# Designing a minibinder against the SCP-2 family sterol carrier protein of Marinomonas primoryensis

Target: MSEAKAVFESMLGRFDADEADDMEAVFQFDLDDADNYHLIIADGKCVMVEGENDDPTVTLSMDLDTLKEVMSGELDGMAAFMQGKIRAEGDIMLSTKLTQIFPL

Starting binder: SELREEFERLVEEAEELREEFRENLDVEDDEEDREIIQLFERFLDSAREFRREPDISEETLRRVFENLREFLRFARRFMLFRILQRRARRQ

All structures and binding effects here are computed predictions, and none has been tested experimentally.

## Along the target's Phe81 to Met93 stretch

Asn67Ala + Glu70Thr + Phe74Tyr, all in binder helix 3, gives a large predicted loss. Asn67 originally hydrogen-bonds to the backbone of target Phe81 and Ile86, Glu70 lies against target Glu89 and Ile92, and Phe74 covers target Asp91 to Met93. Alanine cannot make those side-chain bonds, but the mutant has no reliable pose to explain the result. The starting design remains the template, the best so far, on which mutants are built.

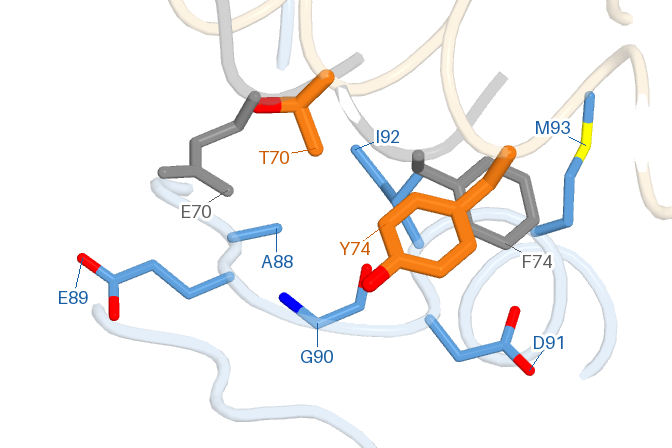
Phe74Tyr and Glu70Thr by target Ala88 to Met93, with old side chains gray, new ones orange and target residues blue. Dashes in these pictures mark polar contacts in a single prediction; a bond that most other predictions lack is treated as absent in the text.

With Phe43Val + Val64Ser + Phe74Tyr, computed binding goes up sharply. Tyr74 keeps the ring's packing and adds hydrogen bonds to target Asp91 and the Met93 backbone. Ser64 trades nonpolar contact for a bond to the target's Met82 backbone. In helix 2, the smaller Val43 shifts from target Met82 to Met78, while binder Ala47 and Phe50 reach Met82. Together these plausibly outweigh binder Arg42's lost salt bridge with target Asp76. This becomes the template.

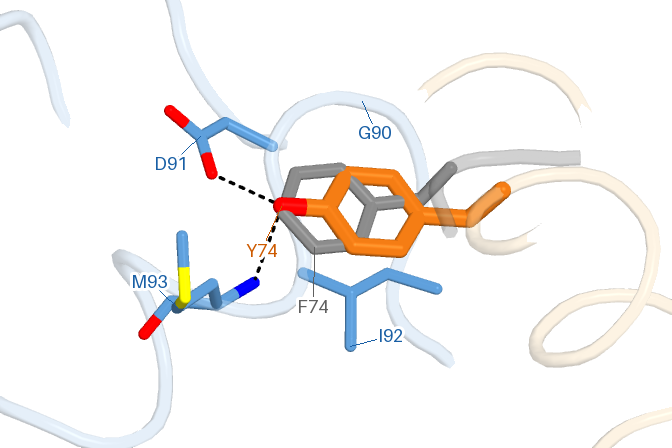
Phe74Tyr beside target Asp91, Ile92 and Met93.

Leu39Ser + Arg63Leu + Phe78Trp is a predicted loss. Ser39 hydrogen-bonds to target Thr96 where leucine packed, and Leu63 still meets target Gly84. However, Trp78 drops its contact with target Met93, and binder Tyr74 loses its backbone bond there, suggesting a poorer fit around that methionine.

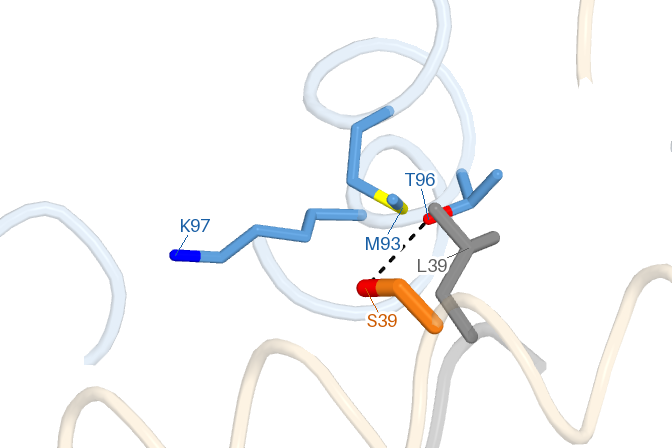
Leu39Ser near target Met93 and Thr96, with the old binder overlaid on the new pose.

Computed binding falls steeply for Arg42Gln + Ser64Val + Phe78Val. Val64 touches target Gln83 but has no hydroxyl for the Met82 backbone, and binder Ala47 and Phe50 leave Met82 too. The shorter Gln42 and Val78 withdraw from target Met78 and Met93, respectively, so the cost may be shared.

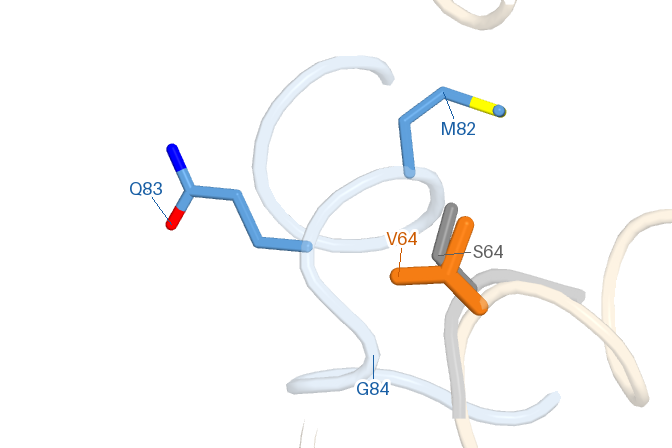
Val replacing Ser64 beside target Met82, Gln83 and Gly84.

## Around target Phe81 and Met82

Phe7Tyr + Leu39Ile + Asn67Glu brings a large predicted loss, with no dependable pose. In the template, Phe7 in helix 1 only grazes target Met82, and Leu39 rests on target Met93 and Thr96. Glutamate at 67 lacks asparagine's hydrogen-bond donor and would put a charge by the target backbone, one possible cause.

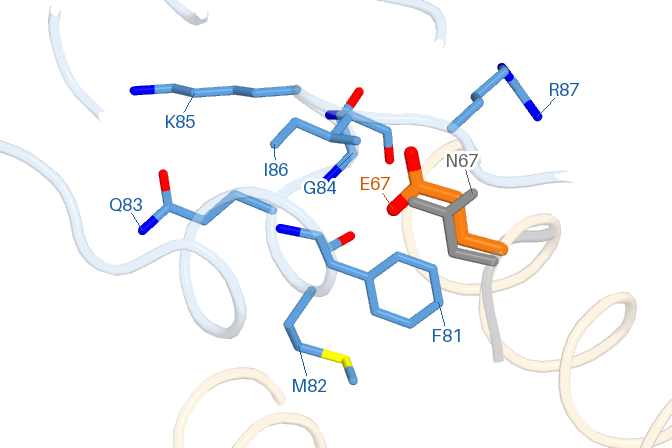
Asn67Glu near target Phe81 to Arg87, with the mutant overlaid on the template's pose.

For Arg42Glu + Ser46Tyr + Glu66Asp + Asn67Gly, computed binding goes down. Tyr46 keeps serine's contacts with target Met78 and Met82, adds Ala79 and hydrogen-bonds to Asp76. Against that, Gly67 gives up asparagine's backbone bonds and most contact with target Phe81, Glu42 hardly reaches target Met78, and Asp66 loses a faint contact with target Arg87. Glycine may also loosen the helix.

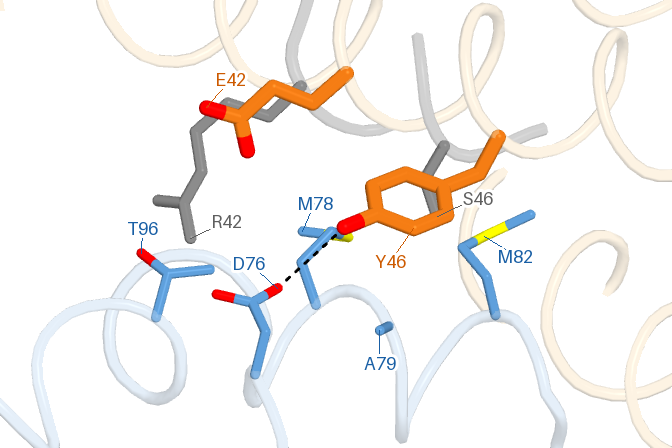
Ser46Tyr and Arg42Glu facing target Asp76, Met78, Ala79 and Met82.

Ala47Leu + Phe50Trp + Glu66Trp + Asn67Met produces a large predicted loss and cannot be placed with confidence. Every replacement adds bulk: at 47 and 50 over target Met82, and at 66 and 67 near target Arg87 and Phe81. Crowding is a reasonable guess.

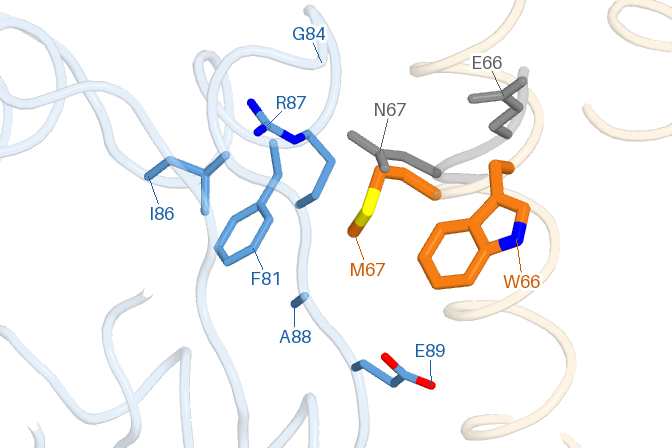
Asn67Met and Glu66Trp near target Phe81, Ile86 and Arg87.

## The target's Ile92 to Lys97 helix

Glu70Asp + Phe71Asn + Phe78Tyr sends computed binding far down, leaving the pose uncertain. The template's Glu70 and Phe71 only brush target Ile92, while its Phe78 rests on Met93. Greater polarity at 71 and 78 may suit this greasy patch poorly, though those light contacts hardly explain so large an effect.

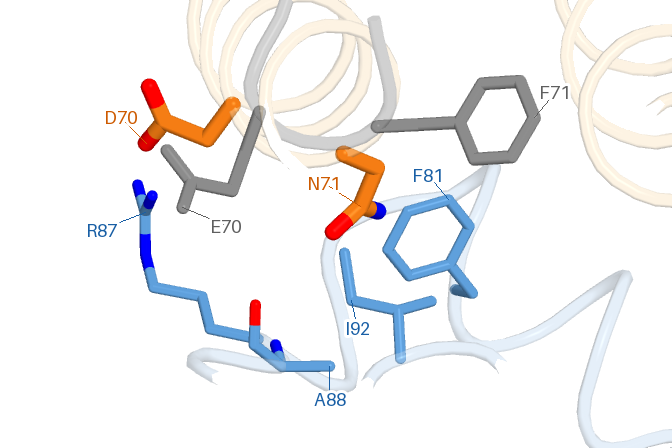
Phe71Asn and Glu70Asp near target Phe81, Ala88 and Ile92, with the mutant overlaid on the template's pose.

A large predicted loss follows Glu32Ser + Leu39Lys + Ala47Gly. Lys39 hydrogen-bonds to target Thr96 but abandons leucine's packing on Met93. Ser32 has no stable contact, and Gly47 scarcely meets target Met82. Binder Arg42 regains its salt bridge, apparently too little to offset binder Glu35 and Tyr74 losing their bonds to target Lys97 and Asp91.

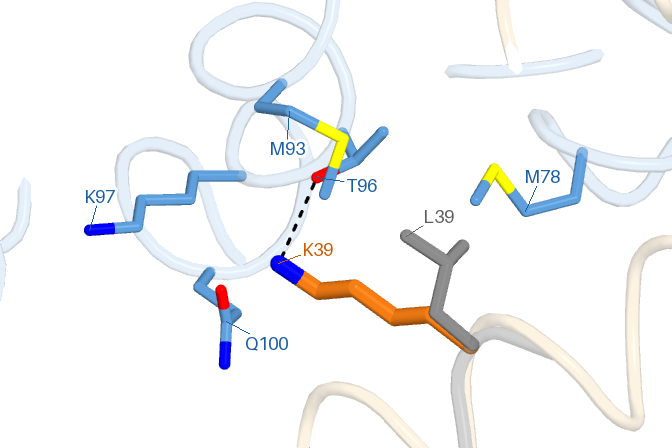
Leu39Lys near target Met93, Thr96 and Lys97, with the old binder overlaid on the new pose.

## Across binder helices 2 and 3

Arg42Glu + Ser46Tyr + Arg63Gly + Asn67Ala gives a predicted gain and becomes the template. Tyr46 again bonds to target Asp76 and spans Met78, Ala79 and Met82. Ala67 exchanges the backbone bonds for packing on both target Phe81 and Met82. The gain comes even though Glu42 sits near like-charged target Asp76 and Gly63 largely releases target Gly84.

The earlier mutant sharing Glu42 and Tyr46 had glycine at 67. Alanine's methyl group and helix preference could explain the difference, but positions 63 and 66 also differ.

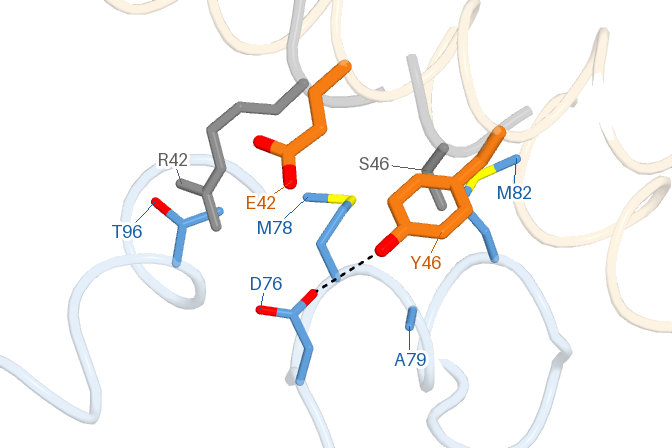
Ser46Tyr and Arg42Glu alongside target Asp76, Met78, Ala79 and Met82.

Computed binding goes up with Asp29Asn + Ile36Met + Glu70Thr, and all three carry forward. Thr70 withdraws from target Glu89, plausibly easing repulsion between acids. Met36 packs against target Met93 as isoleucine did, while binder Glu32 joins it and Tyr74 recovers its bond to that residue's backbone. Loop position 29 has no lasting target contact before or after.

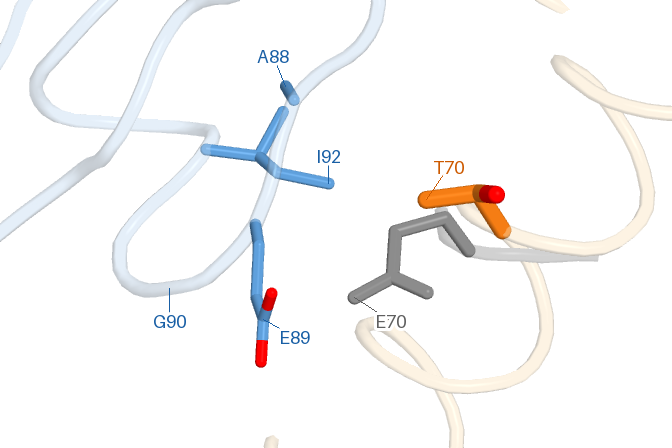
Glu70Thr beside target Ala88, Glu89 and Ile92.

Tyr46Val + Phe50Ile + Ala67Gly + Arg87Ala comes out as a predicted loss. Of tyrosine's target partners, Val46 retains only Met82. Ile50 and Gly67 merely skim target Met82 and Phe81, so the smaller side chains seem to leave this helix underpacked. Binder position 87 makes no steady contact either way.

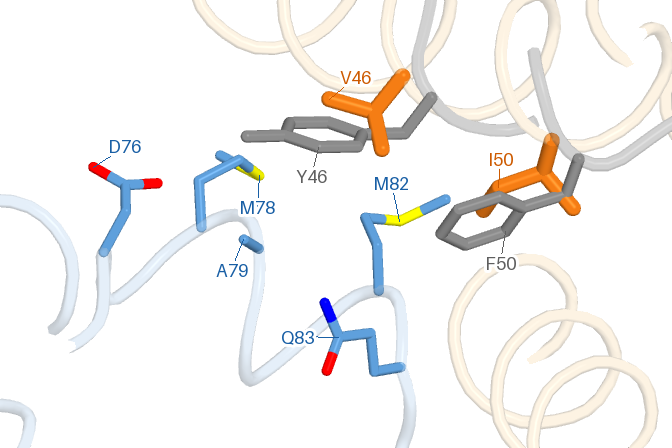
Tyr46Val and Phe50Ile near target Asp76, Met78 and Met82.

With Glu32Asp + Ala47Glu + Phe50Leu + Ala67Pro, computed binding drops heavily. Asp32 and Pro67 keep their predecessors' contacts, but Leu50 leaves target Met82 and Glu47 presses a charge against it. Binder Tyr46 and Ser64 both lose their hydrogen bonds. Proline may also distort helix 3.

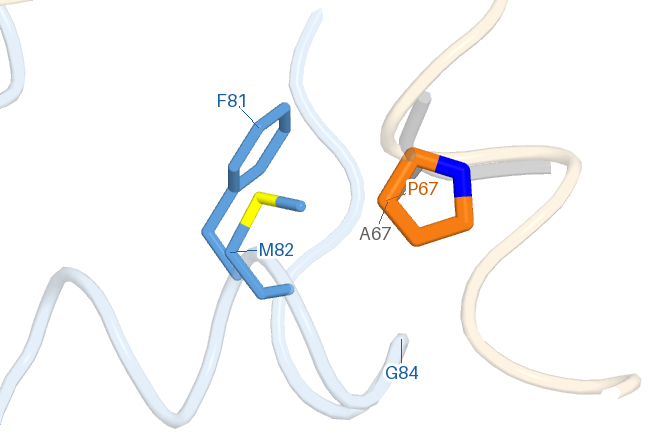
Ala67Pro against target Phe81, Met82 and Gly84.

## Opposite target Asp91

Tyr46Ile + Phe50Met + Tyr74Lys leads to a large predicted loss. Lysine might be expected to pair with target Asp91, yet Lys74 touches only Ile92, forfeiting tyrosine's hydrogen bonds and Met93 packing. Ile46 cannot bond to target Asp76. Met50 lies on target Met82 and Gln83, evidently without compensating.

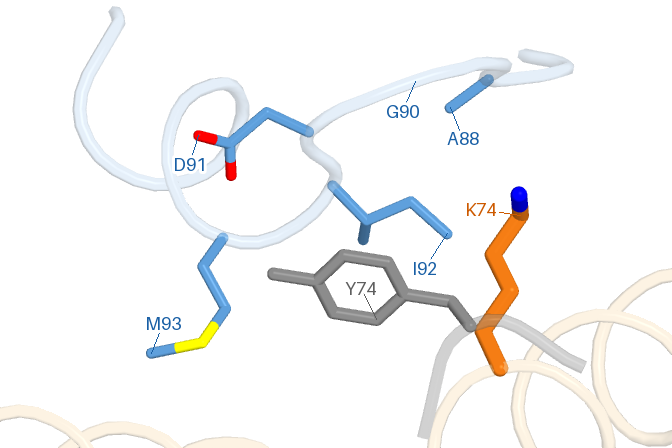
Tyr74Lys by target Asp91, Ile92 and Met93.

Phe71Tyr + Tyr74Trp + Phe78Leu lowers computed binding. Tyr71 stays on target Phe81. Trp74 still covers target Ile92 and Met93, but swaps tyrosine's hydrogen bonds for one to the Gly90 backbone, and Leu78 loses Met93. Keeping a ring at 74 may soften the loss relative to lysine, although the accompanying replacements differ.

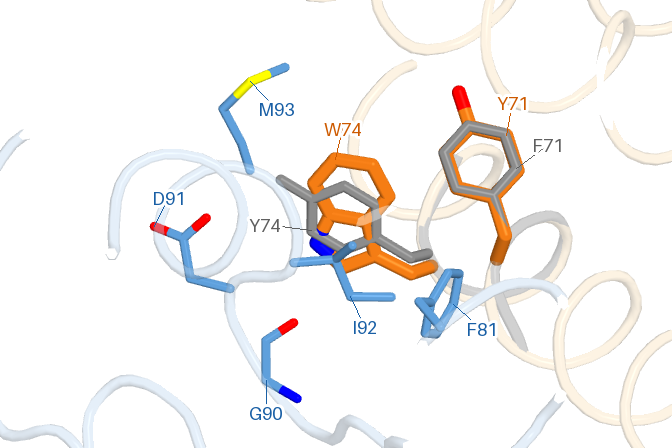
Tyr74Trp and Phe71Tyr near target Phe81 and Gly90 to Met93.

## The target's Met78 to Gln83 helix

Met36Gln + Gly63Arg + Ala67Ile + Phe71Val shows a large predicted loss, without a trustworthy pose. Glutamine makes a partner of target Met93 polar, and arginine restores bulk near target Gly84. By target Phe81, branched Ile67 may crowd alanine's space while Val71 removes a ring. These effects cannot be separated.

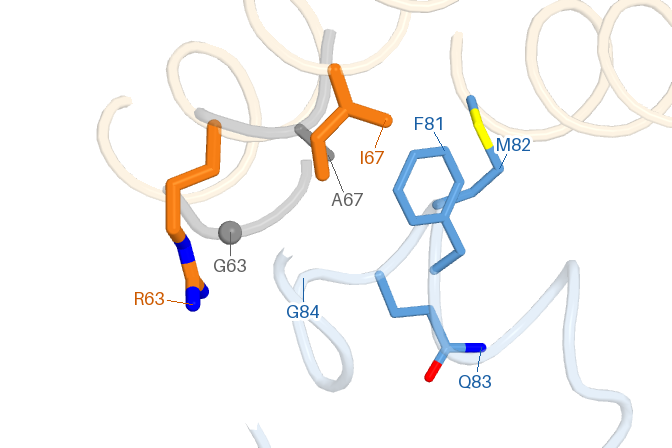
Ala67Ile and Gly63Arg beside target Phe81 to Gly84.

Computed binding goes far down for Tyr46Phe + Phe50Ile + Ser64Leu. Phe46 keeps target Ala79 and Met82 but loses Met78 and the Asp76 bond, and Ile50 disengages. Leu64 packs against target Met82 and bonds to it through its own backbone. The missing hydroxyls at 46 and 64 may matter, as may the missing ring at 50.

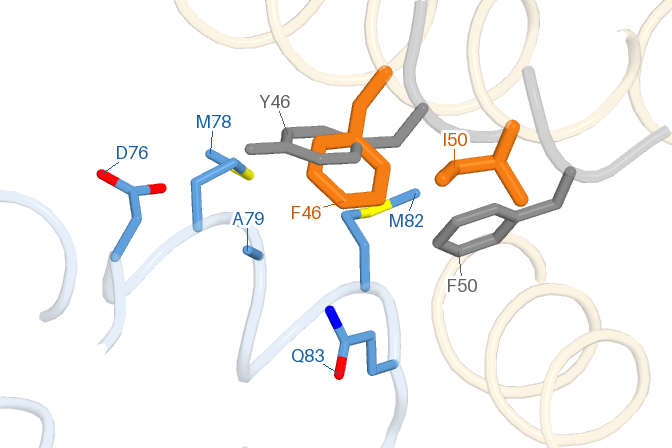
Tyr46Phe and Phe50Ile facing target Asp76, Met78, Ala79 and Met82.

## The whole interface

The best design is the template completed by Asp29Asn + Ile36Met + Glu70Thr, a large predicted gain over the start. It also carries Arg42Glu + Phe43Val + Ser46Tyr + Arg63Gly + Val64Ser + Asn67Ala + Phe74Tyr.

Final binder: SELREEFERLVEEAEELREEFRENLDVENDEEDREMIQLFEEVLDYAREFRREPDISEETLRGSFEALRTFLRYARRFMLFRILQRRARRQ

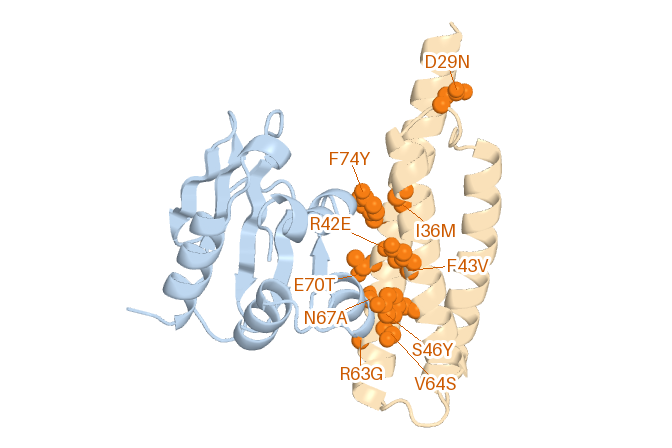
The final complex, with the target pale blue, the binder pale orange and side chains differing from the start as orange spheres.

The predictions favor nonpolar cover for the target's methionines: binder Met36, Leu39 and Phe78 on Met93, Leu39 also on Met78, and Val43 and Phe50 on Met82. Tyrosines at 46 and 74 combine such packing with hydrogen bonds to target Asp76 and Asp91. A small donor, Ser64, suits the target's Met82 backbone, compact Ala67 and aromatic Phe71 suit its Phe81, and acidic Glu35 pairs with its Lys97. Neutral threonine appears preferable to an acid at 70.

Because the replacements come in groups, each preference is an inference. The predictions lean against bulky residues, glycine or proline at binder position 67, polar residues at 39, and giving up either the tyrosines at 46 and 74 or the phenylalanines at 50 and 78.